# Fitting a nanobody to the helices of a DUF6794 domain

The site on this bacterial DUF6794 domain-containing protein posed a problem of mixed chemistry. Its helices presented leucine, isoleucine and tyrosine alongside lysine and aspartate, so a binder had to cover greasy surface without stranding nearby charges.

Target: MVDWNYPRTVDQAVERLISDLSLKDRVYVANLAREDLYLIHISLRSHIGQELGLWSGNKDLIESCRVMSGSPELRADQCPAVILEALWKKLRETHTLREVENKGFRQCGQ

Starting nanobody: QVQLQESGGGLVQPGGSLRLSCAASGLTSLFSVVGWFRQAPGKEREFVAMILPKYGSTDYADSVKGRFTISRDNGKNTVYLQMDSLKPEDTAVYYCAAIDYPPRGAGRPSAYDSWGQGTQVTVSS

Co-folded model of the target and the binder:
């Protein structure tokens, strides 16, 4: 049975992951260049698959990943990359070092 | 504060095995890296192996692939380097190193913030 607490969309998954990251973790991810995203993928792939139910039949989240990526045949094991890129893009809007250093208290880009 | 303590070095014959341990404390990041480096007399420190201890991902220098294995305990406080099929050219002081938020290129010594004191490995023919 799918865990009632699993997120069902990529946006929900990203919000769940952000809530589990420290501010320092968020700033680190936000300031990675695209070519360095593999660092968070190799660190987090199995954790995300397990915690978000991708290995346990979270078909709604898998379908959300397919829609977002435009890849209707995307497998569950490819979904962490879609989710992590979305996480990275979200955090870049709100936690970049350029704005955080200068303003200290600036809220994430509302 | 990150603190690192190596152990397990010693004298061994060629073809023998040793297991090094690195007791690591104070790592807080989900992205932290623990690495092993070695330094032979008159040479620069060189990368041997690294592990991301939270989730177990590893990488190795080409010179040790298939002979050395980096691993962690279930508590994730200790990182091990199992060294098999040792050769005289493996003789060096071995250092454990760590970084909480790795930059690209975490195989370089300059990427690491914290270092152990080193443990001597001697492979004598």
């Amino acid at each position: 049975m799918v865990d009632w607490n699993y997120p069902r969309t990529v946006d929900q998954a990203v919000e769940r992951l952000i809530s589990d990251l420290s501010l320092k973790d968020r700033v680190y991810v936000a300031n990675l260049a695209r070519e360095d995203l593999y660092l968070i993928h190799i660190s987090l792939r199995s954790h995300i698959g397990q915690e978000l139910g991708l290995w346990s039949g979270n078909k709604d989240l898998i379908e959300s990943c397919r829609v977002m990526s435009g890849s209707p045949e995307l497998r569950a094991d490819q979904c962490p990359a879609v989710i992590l890129e979305a996480l990275w893009k979200k955090l870049r809007e709100t936690h970049t070092l350029r704005e955080v250093e200068n303003k200290g208290f600036r809220q994430c880009g509302q | 504060q990150v603190q690192l303590q190596e152990s397990g070095g010693g004298l061994v014959q060629p073809g023998g095995s040793l297991r090094l341990s690195c007791a690591a404390s104070g790592l807080t990041s989900l992205f932290s890296v623990v690495g092993w480096f070695r330094q032979a007399p008159g040479k620069e420190r060189e990368f041997v192996a690294m592990i991301l201890p939270k989730y177990g991902s590893t990488d190795y220098a080409d010179s040790v692939k298939g002979r050395f294995t980096i691993s962690r305990d279930n508590g994730k406080n200790t990182v091990y380097l199992q060294m098999d099929s040792l050769k005289p050219e493996d003789t060096a002081v071995y250092y454990c190193a760590a970084i909480d938020y790795p930059p690209r290129g975490a195989g370089r010594p300059s990427a690491y913030d914290s270092w152990g004191q080193g443990t001597q490995v001697t492979v004598s023919s």

All structures and binding outcomes here were computed, not measured. Numbering runs sequentially along each chain, without an antibody scheme. Every swap was made on the binder, starting from the best design so far, called the parent.

## The aromatic contacts and their rim

In trial 1, introducing F31→Y/Y55→N/Y101→K/R104→K greatly weakened predicted binding. The binder's F31 in CDR1 had nestled among target D25, Y28, V29, I40, S43 and L44, a largely nonpolar pocket that may not welcome a hydroxyl. The variant had no reliable pose, so its contacts could not be read.

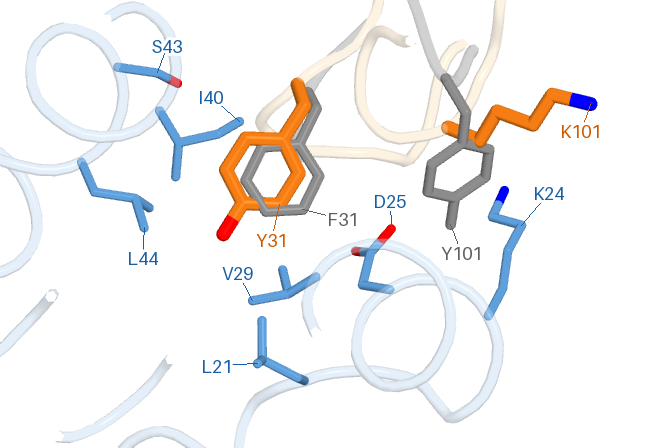
F31→Y and Y101→K near target K24, D25 and I40, with old side chains gray, new ones orange and target residues blue. In every panel, a dashed line is a polar contact in that particular model; only those that persist from model to model count as bonds in the text.

Trial 2, S29→K/S57→M/P102→T/R104→Y, had a strongly unfavorable predicted effect. The binder's S57 had hydrogen-bonded to the backbone of target I42, and its R104 had formed a salt bridge with target D36. Neither replacement offered the same chemistry, and the pose became uncertain.

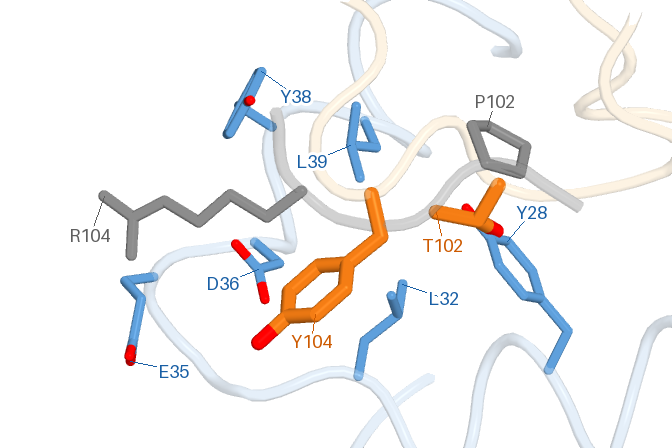
R104→Y and P102→T, laid onto the parent's pose, near target Y28 and D36.

Against F31→P/Y55→S/Y101→F/P102→D in trial 3, the parent was predicted to be much the better binder. Proline and serine removed two rings, including the binder's Y55 in CDR2, which had rested against target S43, L44 and H47. No dependable placement emerged.

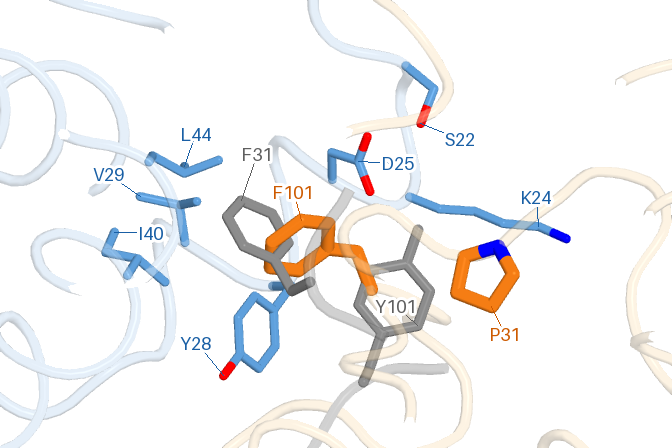
Y101→F and F31→P near target D25, Y28 and V29.

Carrying P53→V/Y55→F/Y101→G/P102→F, trial 4 formed a far weaker predicted interaction, with an unresolved pose. Glycine erased the CDR3 ring that had touched target K24, D25 and Y28, and losing two prolines may also have loosened the loops.

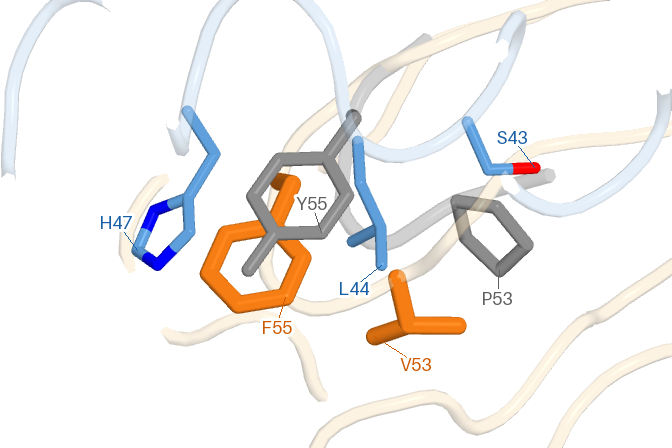
Y55→F and P53→V near target S43, L44 and H47.

For trial 5, S29→H/L30→F/S57→I/P102→R, the computed consequence was a large loss. The binder's S29 and L30 had only grazed the target, whereas its P102 had met target Y28 through both packing and a backbone hydrogen bond. All the replacements were bulkier, but without a trustworthy pose, crowding remained a guess.

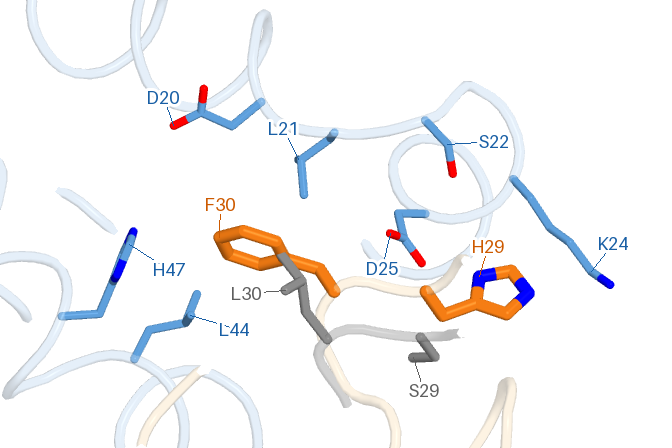
L30→F and S29→H near target L21, D25 and L44.

## CDR2 and the neighboring loops

Compared with the parent, trial 6, L52→K/Y55→F/Y101→F/R104→K, ranked far lower for predicted binding and could not be placed reliably. Three swaps were conservative. The other put a charge where the binder's L52 had leaned on target I42 and S43, a plausible but unisolated cause.

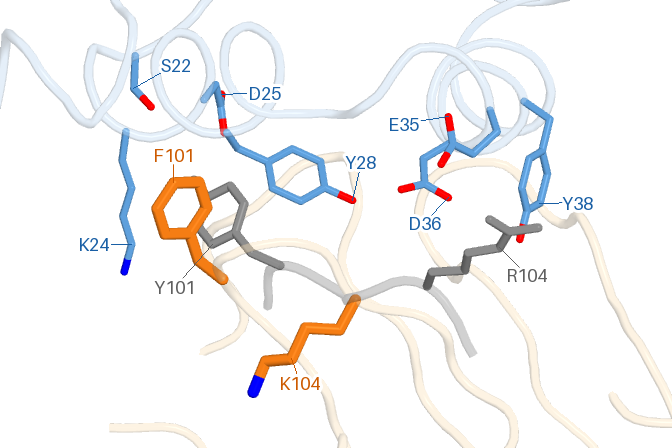
Y101→F and R104→K, laid onto the parent's pose, near target D25 and D36.

Introducing F31→W/L52→R in trial 7 sharply weakened predicted binding and left the pose in doubt. Tryptophan may have overfilled the pocket around target V29 and L44, or arginine may have suited the greasy target I42 poorly.

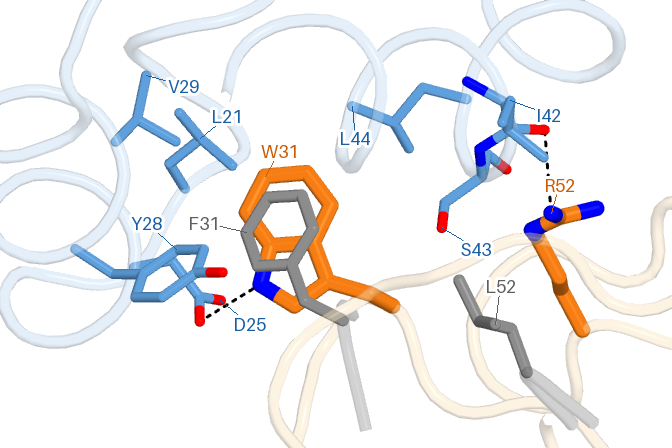
F31→W and L52→R near target V29, I42 and L44.

The modelled effect of trial 8, S29→Q/Y101→E/P102→Q/R104→L, was strongly unfavorable. No firm pose emerged, but glutamate replaced a hydrogen-bonding ring beside target D25, where like charges could repel. Leucine also gave up the salt bridge to target D36.

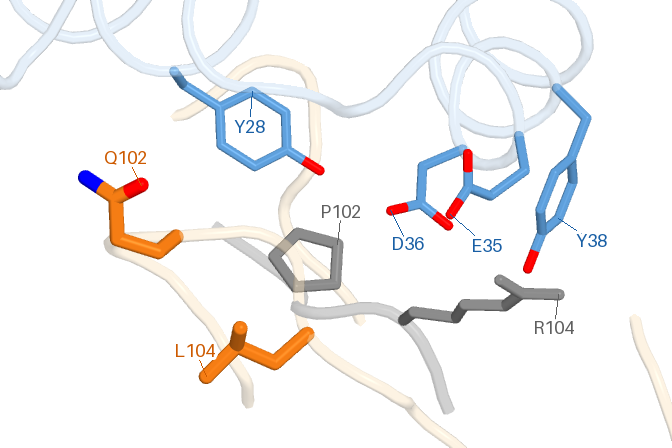
R104→L and P102→Q, laid onto the parent's pose, near target Y28 and D36.

S57→V/Y101→D, trial 9, left the parent far ahead in predicted binding. Valine lacked a hydroxyl for the target's I42 backbone, and aspartate traded a ring for an acid near target D25. The uncertain pose could not separate these costs.

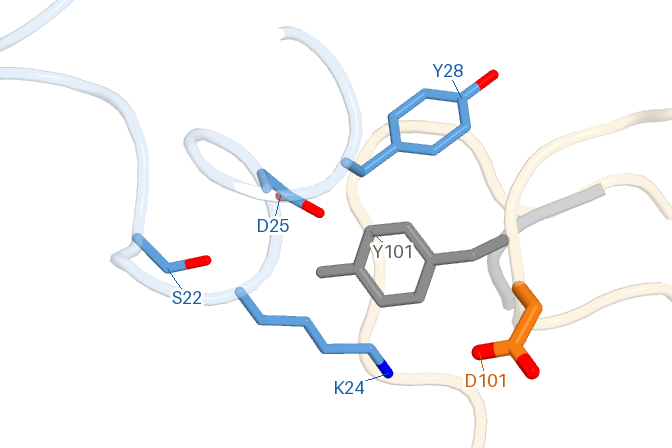
Y101→D near target K24, D25 and Y28.

With S29→L/S57→T, trial 10 was predicted to bind more weakly, though the drop was smaller than those before. Threonine kept a hydroxyl but added a branch beside target I42, while leucine brought grease near target D25. Either might have hurt, and the pose stayed unsettled.

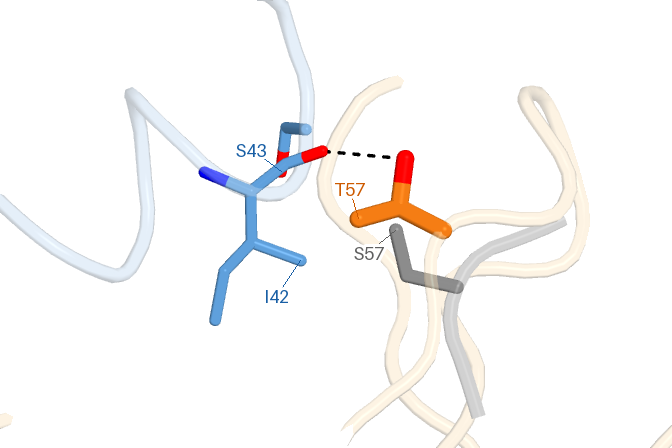
S57→T near target I42 and S43.

Trial 11, L30→T/S57→V/Y101→L/P102→F, brought a plain predicted loss, again without a credible pose. It shared the valine of trial 9 yet fell less far, perhaps because leucine suited the surface of target Y28 better than aspartate, though other swaps differed too.

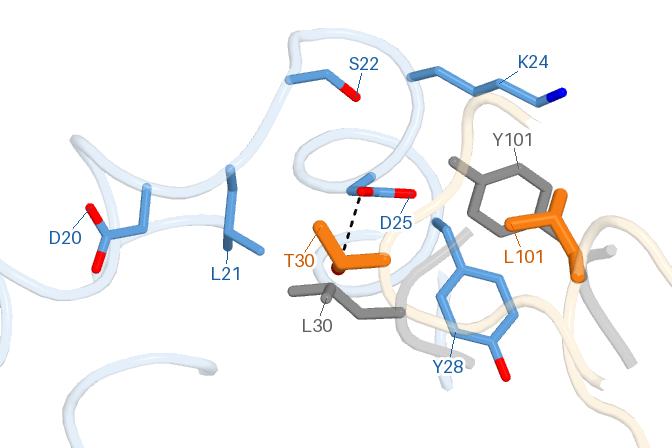
Y101→L and L30→T near target L21, D25 and Y28.

## The surface around target Y28 and L39

Trial 12, S29→Y/F31→K/Y55→K/P102→R, ranked far below the parent in predicted binding. Lysines replaced both rings that had touched target L44. Burying charge there would probably be costly, although no secure pose showed it.

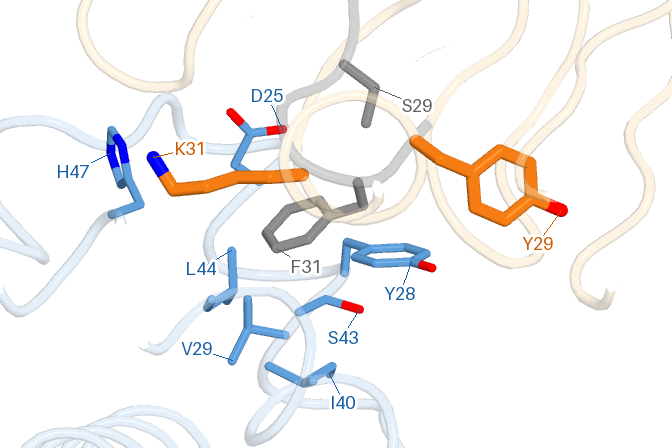
F31→K and S29→Y near target D25, V29 and L44.

When L30→T/P102→F/A106→T/A111→S entered in trial 13, predicted binding fell steeply. Neither binder alanine had made steady contact, which cast some suspicion on the large ring replacing proline beside target Y28. The pose was too uncertain to tell.

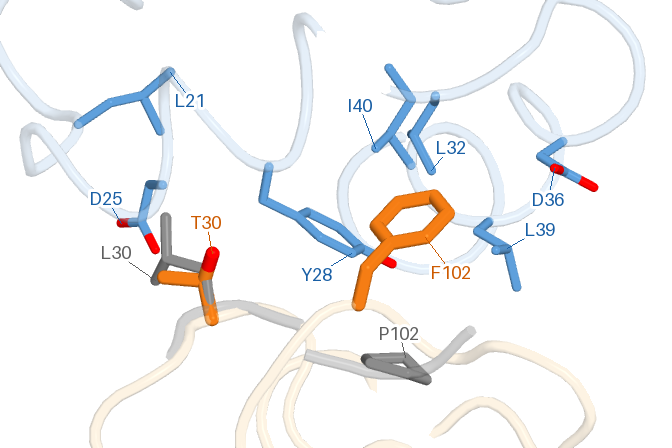
P102→F and L30→T, laid onto the parent's pose, near target L21, Y28 and L39.

S57→P/Y101→F, in trial 14, was strongly unfavorable for predicted binding and gave no convincing pose. Both swaps removed hydroxyls at positions that had hydrogen-bonded to the target, at I42 and D25. Proline may also have distorted CDR2.

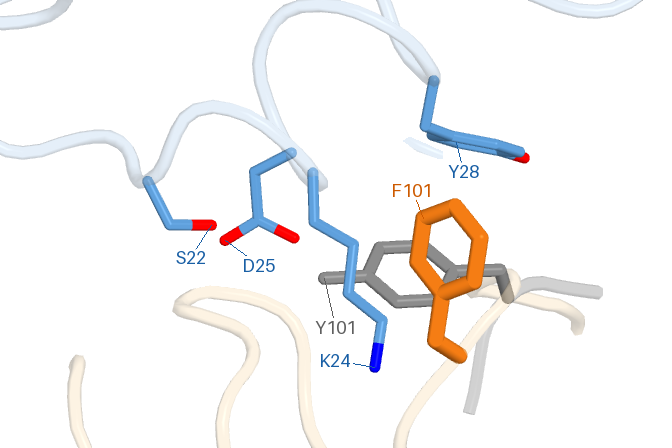
Y101→F near target K24, D25 and Y28.

With P102→I/R104→P, trial 15 was predicted to outperform the parent by a wide margin, and it became the new parent. The binder's I102 kept the backbone hydrogen bond to target Y28 but shifted its packing to target L39. Its P104 lost the salt bridge yet lay against target D36 and L39. Covering that leucine plausibly drove the gain, though neither swap was tested alone.

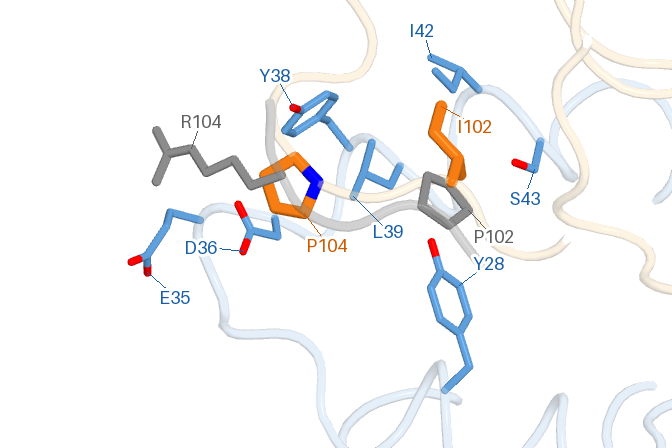
R104→P and P102→I near target Y28, D36 and L39.

## The charged edges at target K24, D25 and D36

Carrying L30→I/Y55→F/D100→E/Y101→F, trial 16 formed a much stronger predicted interaction and took over as parent. The binder's E100, longer than the aspartate that had made no steady contact, reached target K24 for a salt bridge. Binder residue 30 moved from target L44 to L21, while F55 added target L44 to its existing H47 contact. The binder's P104 lost touch with target D36.

The binder's F101 stayed against target K24 and Y28 but lost the tyrosine's hydrogen bonds to target D25, which instead bonded with the binder's S29 and I30 backbone. Both tyrosine-to-phenylalanine swaps had appeared in losing variants, a reminder that a group's result says little about each member.

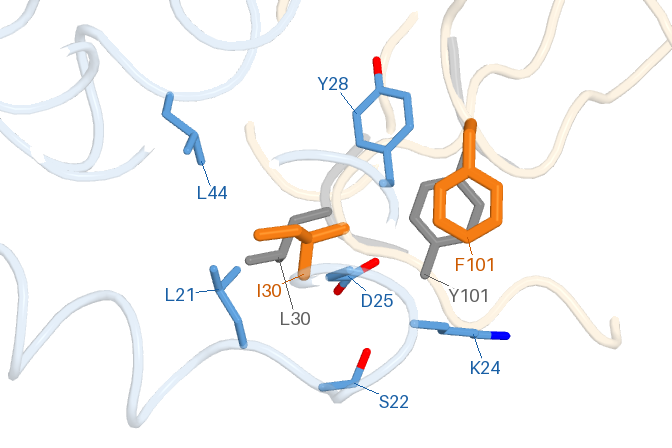
Y101→F and L30→I near target L21, K24 and D25.

Trial 17, P53→V/P103→T/P104→R/A106→Y, produced a plain predicted gain and was carried forward. The binder's restored R104 exchanged contact with target L39 for the salt bridge to target D36, and its L52 regained target I42. Binder T103 only brushed target L39, as proline had, and V53 and Y106 made no steady contact. The salt bridge was a likely contributor, though loop shape could also have mattered.

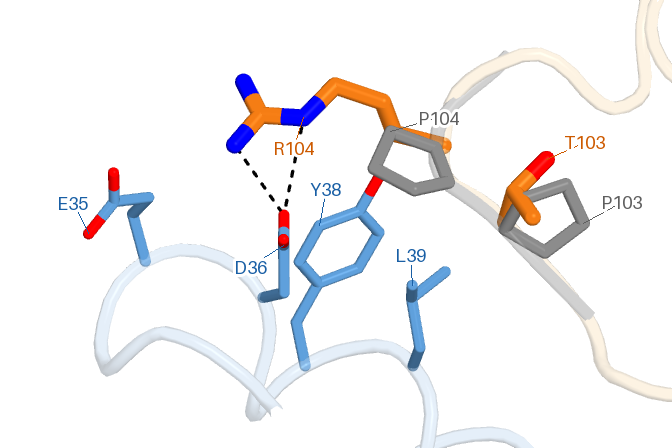
P104→R and P103→T near target D36 and L39.

## The helix bearing target I42 and S43

Trial 18, S29→H/F55→T/S57→F/I102→W, ranked far below its parent for predicted binding. The binder's W102 added contact with target I42 and hydrogen bonds to target S43 and the L39 backbone, and its H29 still bonded to target D25. However, binder F57 merely touched target I42 without the hydrogen bond, and T55 left target L44 and H47 for S43. CDR1 also shifted, with I30 sliding back to target L44 and hydrogen bonds to target K24 and D25 disappearing. These losses apparently outweighed the new contacts.

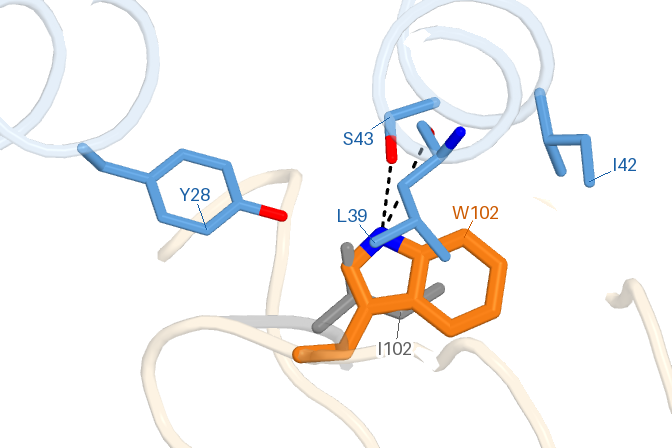
I102→W near target Y28, L39, I42 and S43.

Introducing I30→L/L52→G/S57→R/F101→S in trial 19 greatly weakened predicted binding. The binder's G52 let go of target I42 and S43, and its R57 touched target I42 without the hydrogen bond. Binder S101 kept target Y28 but lost K24. Binder L30 held its backbone bond to target D25 while ceding target L21 to F31. Thinner packing probably shared the blame with the missing bond.

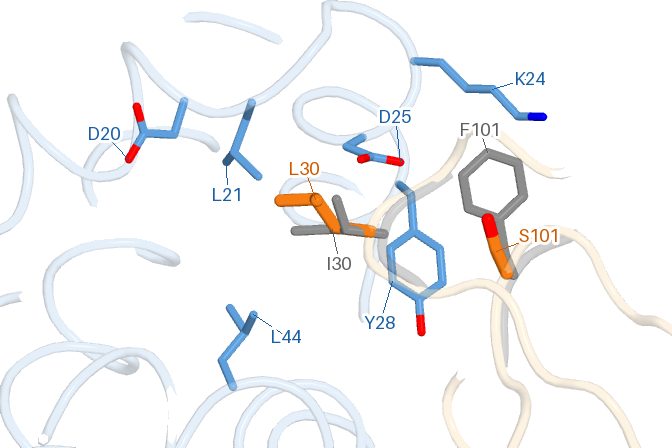
I30→L and F101→S near target L21, K24 and Y28.

## The interface as a whole

The best design came from trial 17, building on trials 15 and 16. It had a confidently modelled interface and far better predicted binding than the start.

Final nanobody: QVQLQESGGGLVQPGGSLRLSCAASGLTSIFSVVGWFRQAPGKEREFVAMILVKFGSTDYADSVKGRFTISRDNGKNTVYLQMDSLKPEDTAVYYCAAIEFITRGYGRPSAYDSWGQGTQVTVSS

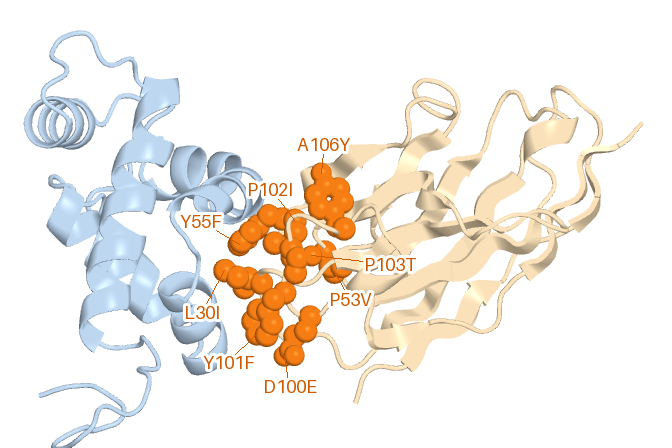
The final complex, with the target pale blue, the binder pale orange and side chains that differ from the start as orange spheres.

The predictions favored a nonpolar center. On the binder, that meant F31 in the pocket lined by target Y28, V29, I40 and L44, with L52 against target I42, F55 against target L44 and H47, and F101 against target K24 and Y28. Branched aliphatic side chains suited binder positions 30 and 102, covering target L21 and L39.

Around that center, they favored matched polar partners: binder E100 and T28 for target K24, binder S29 for target D25, binder R104 for target D36, and the small binder S57 for the target's I42 backbone.

Every variant that replaced the binder's F31, L52 or S57 was predicted to bind worse, as was every one that put a charge at 101 or 102 or removed the ring at 55 or 101. Those are the changes to avoid, with the caution that none was tested alone.